# A nanobody against a DUF2202 protein

A proline, rigid and nonpolar, sits just after a glycine in a short loop between helices. It belongs to our target, a DUF2202 domain-containing protein from Rhodospirillales. Every structure and binding effect we discuss is computed, and none has been measured.

Target sequence: MTCRRDMEPCGCSTPEGHGRCLTDAARAALLAALDMEYRAAAVYEAVLRRFGPMPPFTHVLRSEQRHAAVLGALLEGHGVAAPPSSYDPAQVSLPASLWEACEAAAAGKEASAERYDRDLLPAAEGHEEVRTVFLRLRDAALHCQLPAFRHWIELHRREEPTGDAA

Starting nanobody: QVQLVESGGRLVQTGGSLRLSCAASGDIFSIETIGWFRQAPGKEREFVAAILWATGTKYYADSVAGRFTISRDNAKNTVALQMNSLKPEDTAIYYCAAIDADGPVEGYAYWGQGTQVTVSS

In silico complex, binder last:
Amino acid sequence: MTCRRDMEPCGCSTPEGHGRCLTDAARAALLAALDMEYRAAAVYEAVLRRFGPMPPFTHVLRSEQRHAAVLGALLEGHGVAAPPSSYDPAQVSLPASLWEACEAAAAGKEASAERYDRDLLPAAEGHEEVRTVFLRLRDAALHCQLPAFRHWIELHRREEPTGDAA
Amino acid sequence: QVQLVESGGRLVQTGGSLRLSCAASGDIFSIETIGWFRQAPGKEREFVAAILWATGTKYYADSVAGRFTISRDNAKNTVALQMNSLKPEDTAIYYCAAIDADGPVEGYAYWGQGTQVTVSS
């Protein structure tokens, strides 16, 4: 038996190797979640540069920065160096209007939550600490961030008179 | 209720500098953000720069980044826009605007009357 190399041993593996070592799938899921937060933050920063800082984008940007910090700390706690963001707000393509940017942000939060459910949570099976963080971020997207964008859209809905009112 | 009054707009030469000031008065304790917008004839109003009141964080439109600097003087409840390396494209009416943290409306609810900046060739 001389096969020795398909994979490097996990650096956290010990005889008692008790749940601290990330599987390849869980590590990839953590990195993907972090990338999602970095991308969202760059988009929101671009919105603020183009249209001026205002809620909900200021509050959601701050939340994405906190979420990225949490994911980075989780990676570091499992011996994985957290990469910095590779996204440049100046290179982000935005819709022509703030209203369209807000609709895109809402759709982005829906897609983010779906990705947690479909891909990231299953990949983190067996890693309760990681899954707990993923569930919190998914819930923040669905129950805090998405409603904030939808509320903004509703408040700024164009209402046109049905008659010839002056 | 918040009142905003801009001052400092005038004619300047290309490459010149100008400082705008915005004085805030009234129920200013709930101000979240004060910013500058501008509108050239026949164009939509566009964002220029803003400062978040609580943190002092500054935001700039890409078209003015590196040339304009926003600052505040909390003792005088004023916000200033230092405009350097002015270009003819900077010609516009400049408006001061504020977000009220306690207001029901998301976005800039209070606006000044505007001050004209003209940059000649």

We number residues sequentially along each chain, without an antibody numbering scheme. Substitutions are always in the nanobody, and each mutant is compared with the parent, the best design so far. The starting nanobody has no reliably predicted position on the target.

## 1. p.Tyr108Phe

We begin in CDR3, removing the hydroxyl from Tyr108, which has no contacts we can assign. Predicted affinity is lower. The mutant cannot be placed reliably either, so the structures offer no explanation.

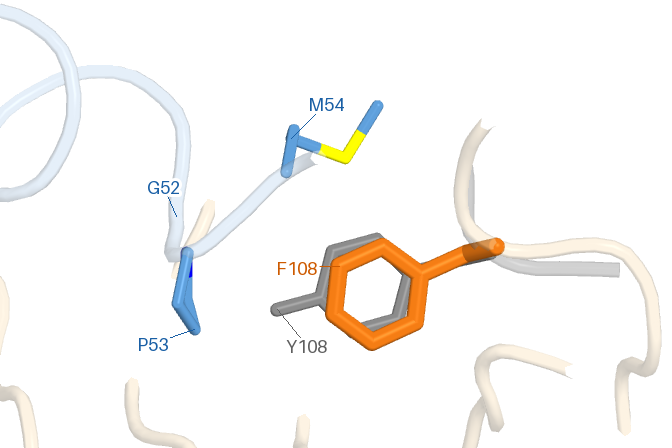
The p.Tyr108Phe site with target Gly52, Pro53 and Met54, showing the old side chain in gray, the new one in orange and target residues in blue. Here and below, any dashes link polar atoms that lie close in one sampled model; the description keeps to bonds found in a majority of the models.

## 2. p.Glu32Tyr, p.Thr33Leu, p.Tyr59Trp and p.Glu106Leu

These substitutions put larger or more hydrophobic side chains in all three CDRs, again without known contacts to start from. The mutant underperforms in silico. Its placement stays uncertain, and we cannot single out a cause.

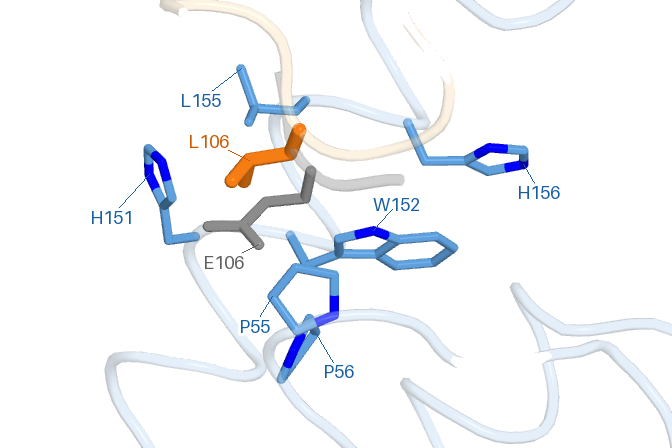
The p.Glu106Leu site with target Pro55, Pro56, His151, Trp152, Leu155 and His156.

## 3. p.Thr33Ile

Thr33 in CDR1, still without an assignable partner, trades its hydroxyl for an ethyl group. This is expected to enhance affinity, and the mutant becomes the parent. We now have a credible complex, with Ile33 resting against target Pro53. A nonpolar branch probably suits the proline ring better than a hydroxyl does.

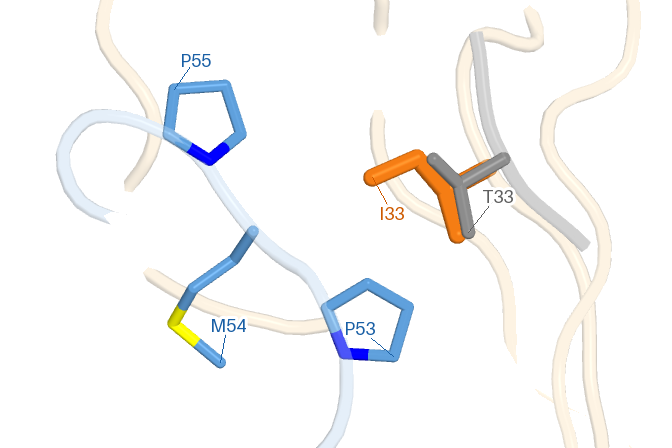
The p.Thr33Ile site with target Pro53, Met54 and Pro55.

## 4. p.Tyr108Phe

In this parent, Tyr108 lies against target Met54 and hydrogen-bonds to the backbone of target Pro53. With phenylalanine there, predicted binding is greatly reduced. The complex loses its defined arrangement. Since only the hydroxyl is missing, that hydrogen bond is likely an anchor.

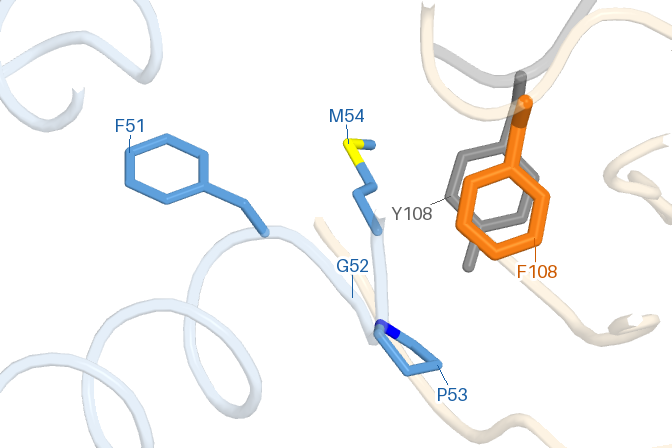
The p.Tyr108Phe site with target Phe51, Gly52, Pro53 and Met54.

## 5. p.Ile99Glu

Ile99 in CDR3 also touches target Met54, and here it becomes an acid. The mutant comes out far behind in the prediction. No dependable binding mode remains, plausibly because a carboxylate gives up water beside methionine and gets little in return.

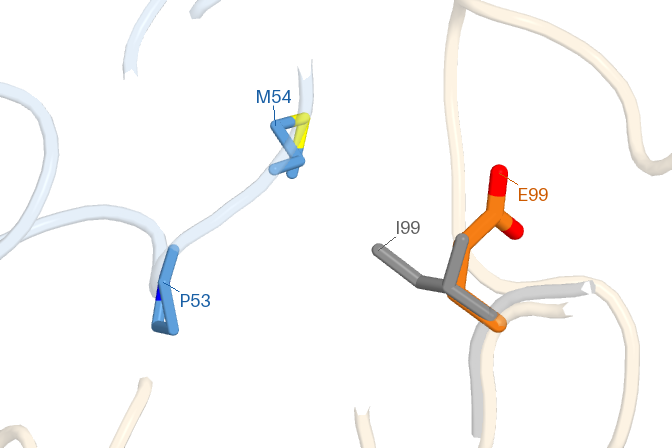
The p.Ile99Glu mutant laid onto the parent's pose, with target Pro53 and Met54.

## 6. p.Ile99Lys

Now lysine replaces the same isoleucine beside target Met54. Predicted affinity is much lower, and the nanobody again cannot be placed. Both charges fare poorly, which suggests that this spot needs a nonpolar side chain.

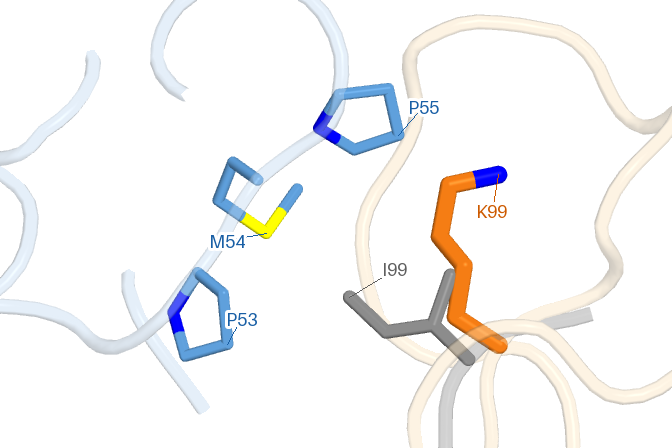
The p.Ile99Lys site with target Pro53, Met54 and Pro55.

## 7. p.Tyr59Arg

Tyr59 in CDR2 leans against target Leu48 and Pro53. Changing it to arginine is expected to reduce affinity sharply. The predicted arrangement becomes unreliable. A flexible, charged chain is probably a poor stand-in for a flat ring on this hydrophobic surface.

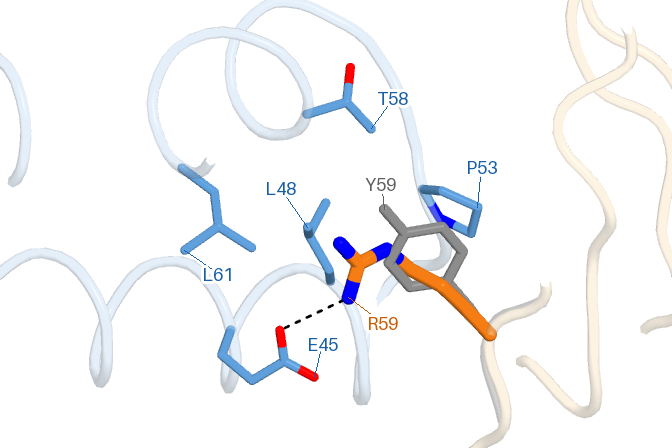
The p.Tyr59Arg site with target Glu45, Leu48, Pro53, Thr58 and Leu61.

## 8. p.Ile99Glu, p.Pro104Asn, p.Glu106Tyr and p.Gly107Ile

All four sit in CDR3. Ile99 contacts target Met54, which Gly107 only brushes, and Pro104 grazes target His151 and Leu155. Glu106 lies against a like charge, target Glu159.

The mutant underperforms badly in silico and has no settled position. Because p.Ile99Glu does this alone, we cannot tell whether removing the like-charge pairing has any value.

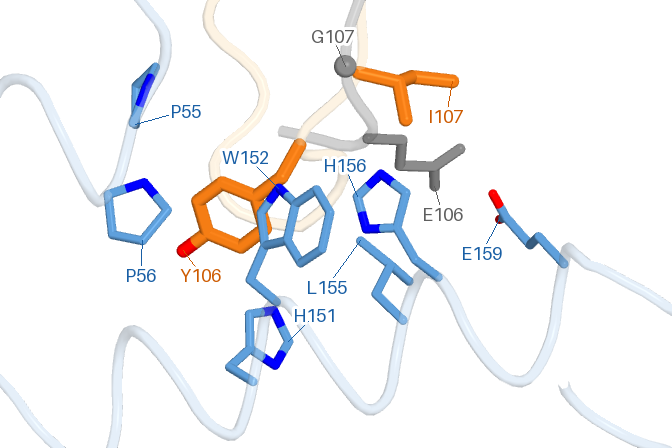
The p.Glu106Tyr and p.Gly107Ile sites laid onto the parent's pose, with target Pro55, Pro56, His151, Trp152, Leu155, His156 and Glu159.

## 9. p.Val105Tyr

Val105 in CDR3 touches only target Pro55, and we exchange it for an aromatic ring. Predicted binding is greatly improved, giving us a new parent.

Tyr105 keeps that contact and reaches target His151 and Trp152, while its backbone hydrogen-bonds to target Trp152 and His156. The neighboring Pro104 also settles against target Pro55. The larger side chain seems to bridge the target's loop and helix, a gap valine cannot span.

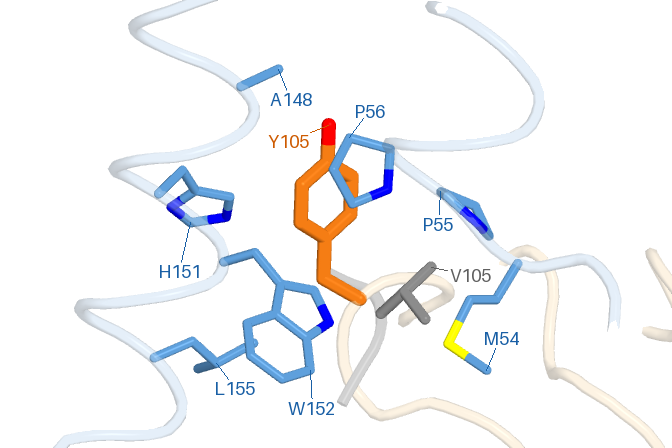
The p.Val105Tyr site with target Met54, Pro55, Pro56, Ala148, His151, Trp152 and Leu155.

## 10. p.Tyr105Met

Methionine replaces the tyrosine lying among target Pro55, His151 and Trp152. The mutant comes out behind in the prediction. Met105 holds those contacts and adds target Pro56, but its backbone keeps only the bond to target His156. The lost hydrogen bond, or the flexibility of a chain compared with a ring, may account for the cost.

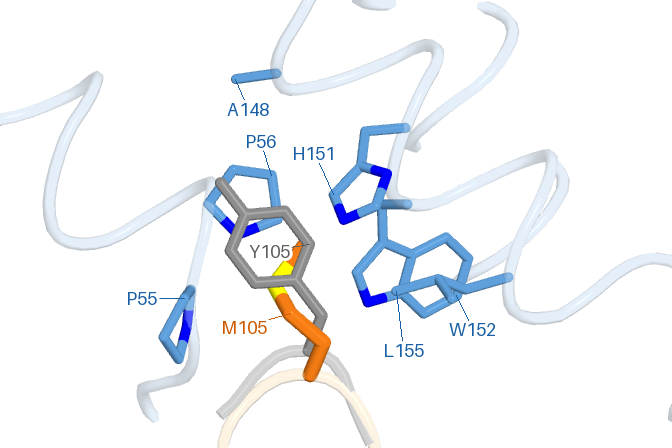
The p.Tyr105Met site with target Pro55, Pro56, Ala148, His151, Trp152 and Leu155.

## 11. p.Pro104Arg, p.Tyr105Ala, p.Tyr108Phe and p.Ala109Pro

In the parent's CDR3, Pro104 meets target Pro55, Tyr105 spans loop and helix, and Tyr108 holds target Pro53 and Met54. Ala109 has no steady partner. Predicted affinity is far lower, and no trustworthy complex emerges. Losing the Tyr108 hydroxyl could suffice, as we have seen, though cutting Tyr105 back to alanine probably adds to the damage.

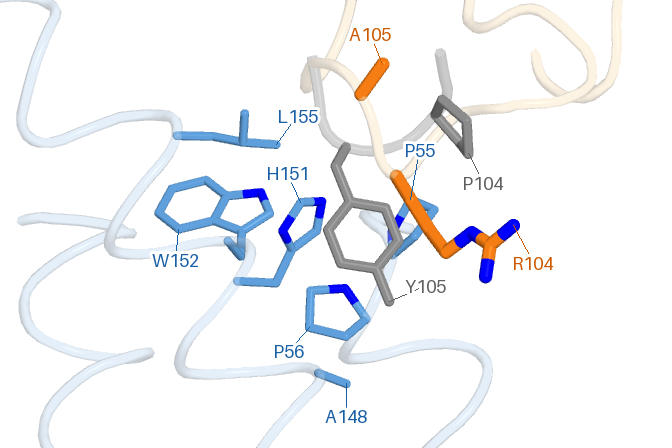
The p.Tyr105Ala and p.Pro104Arg sites with target Pro55, Pro56, Ala148, His151, Trp152 and Leu155.

## 12. p.Ile33Thr, p.Lys58Leu, p.Ala101Ser and p.Tyr105Val

Ile33, against target Pro53, and Tyr105, between loop and helix, return to their starting identities. Lys58 in CDR2 and Ala101 in CDR3 make no lasting contact. Together the substitutions are expected to reduce affinity considerably.

Thr33 only skims target Pro53, Val105 just reaches target His156, and Pro104 leaves target Pro55. Leu58 and Ser101 find no partners. The reversions are the likely cause, though this mutant does not separate them.

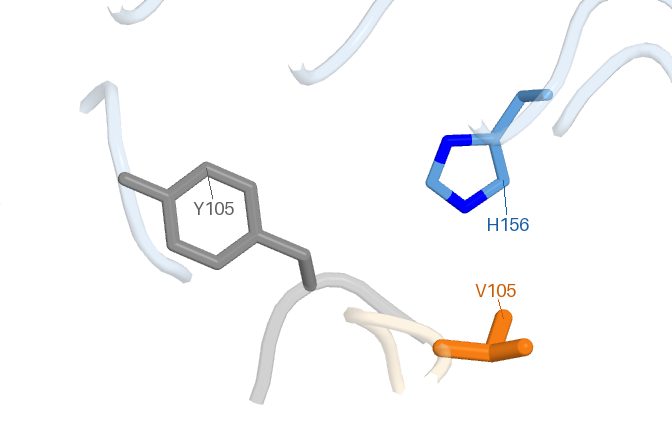
The p.Tyr105Val site with the parent laid onto the mutant's pose, showing target His156.

## 13. p.Gly103Arg

Gly103 in CDR3 has no steady contact with the target, and it gains a long, positive side chain. Predicted binding is essentially unchanged, so we keep the parent. Arg103 engages nothing either, which suggests a tolerant position outside the interface.

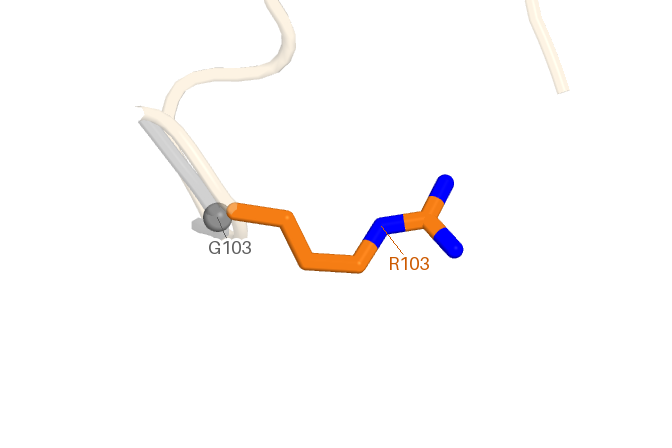
The p.Gly103Arg site, with no target residue close enough to draw.

## 14. p.Asp102Arg

Next door, Asp102 also stands clear of the target, and we reverse its charge. The mutant outperforms in silico and takes over as parent. Arg102 makes no steady contact, so direct interactions do not explain the gain. Longer-range electrostatics or a change in loop shape are possibilities.

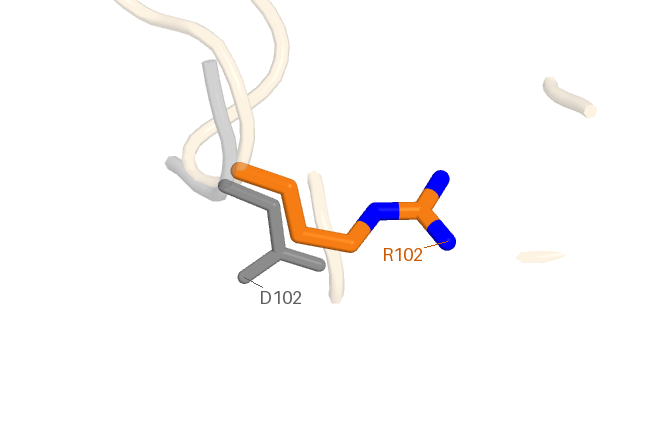
The p.Asp102Arg site, with no target residue close enough to draw.

## 15. p.Tyr105Met

In this parent, Tyr105 touches target Pro55, Pro56, His151, Trp152 and Leu155, with a backbone hydrogen bond to target His156. With methionine, predicted affinity is lower. Met105 makes only glancing contact with target His151, Trp152 and Leu155, and the hydrogen bond is gone. As a lone substitution, it appears to fill this space less securely than the ring.

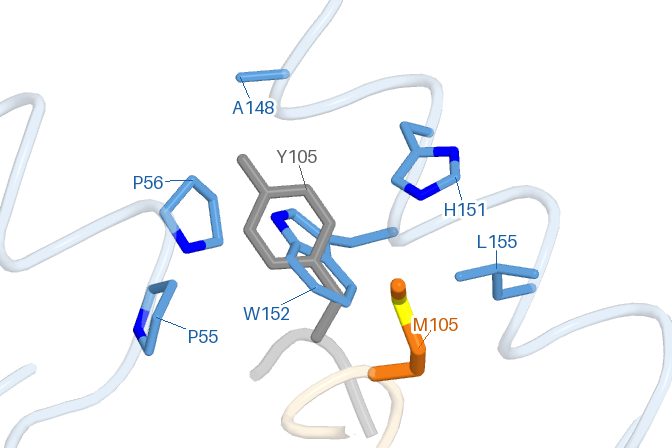
The p.Tyr105Met site with target Pro55, Pro56, Ala148, His151, Trp152 and Leu155.

## 16. p.Leu52Thr, p.Gly103Arg, p.Tyr105Met and p.Ala109Ile

Leu52 in CDR2 rests on target Pro53, and Tyr105 has the broad footprint we just saw. Gly103 and Ala109 lack steady contacts. This mutant comes out ahead in the prediction and is carried forward.

Met105 sits against target Pro55, Pro56, His151 and Trp152 and keeps the backbone bond to target His156. Thr52, Arg103 and Ile109 have no consistent partners, so the contacts leave the gain unexplained. Alone, p.Tyr105Met lowers predicted affinity and p.Gly103Arg is neutral in an earlier parent, while the other two are never isolated. The credit belongs to the combination.

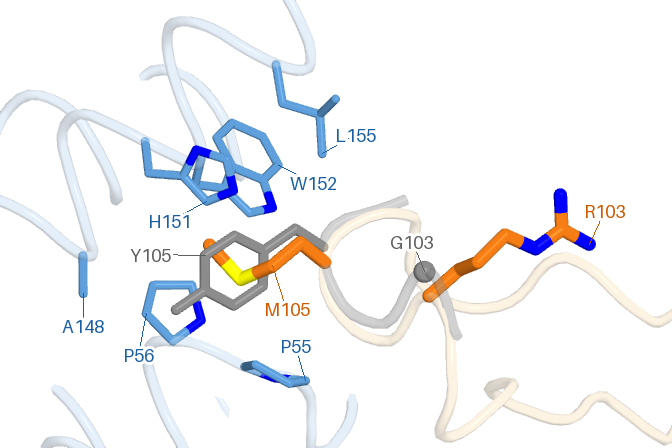
The p.Tyr105Met and p.Gly103Arg sites with target Pro55, Pro56, Ala148, His151, Trp152 and Leu155.

## What the target asks of a binder

That last mutant is the best overall, with a confidently modelled interface and much higher predicted affinity than the start. It carries p.Thr33Ile, p.Leu52Thr, p.Asp102Arg, p.Gly103Arg, p.Val105Met and p.Ala109Ile.

Final nanobody: QVQLVESGGRLVQTGGSLRLSCAASGDIFSIEIIGWFRQAPGKEREFVAAITWATGTKYYADSVAGRFTISRDNAKNTVALQMNSLKPEDTAIYYCAAIDARRPMEGYIYWGQGTQVTVSS

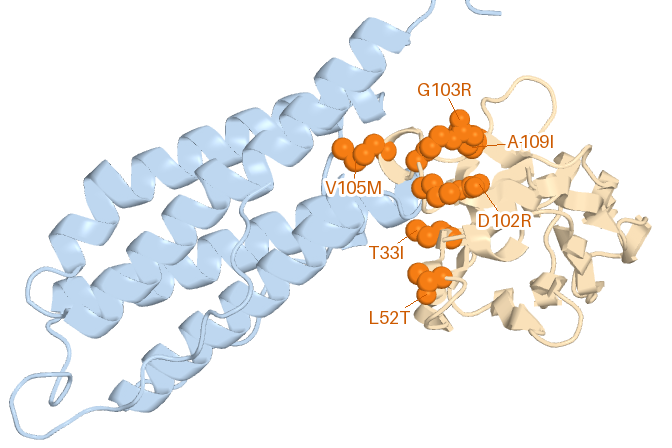
The final complex, with the target in pale blue, the nanobody in pale orange and side chains that differ from the start as orange spheres.

The predictions favor a mostly nonpolar grip on the target's loop. Target Pro53 is surrounded by the nanobody's Ile33, Ala50, Tyr59 and framework Phe47, which also covers target Arg49, Phe51 and Gly52. Nearby, framework Asp62 forms a salt bridge with target Arg49 and touches target Ala90. The contributions of Phe47, Ala50 and Asp62 remain untested.

Target Met54 calls for a hydrophobic side chain at nanobody position 99 and tyrosine at 108, whose hydroxyl reaches the backbone of target Pro53. Nanobody Pro104 meets target Pro55, and position 105 needs enough length to reach from there to target His151 and Trp152, with its backbone bonded to target His156. Tyrosine is the preferred single choice, and methionine comes out ahead only in combination.

The predictions disfavor either charge at nanobody position 99, arginine at 59, phenylalanine at 108, threonine at 33 and short side chains at 105. They welcome arginine at 102 and tolerate it at 103, where it stays clear of the target's hydrophobic loop.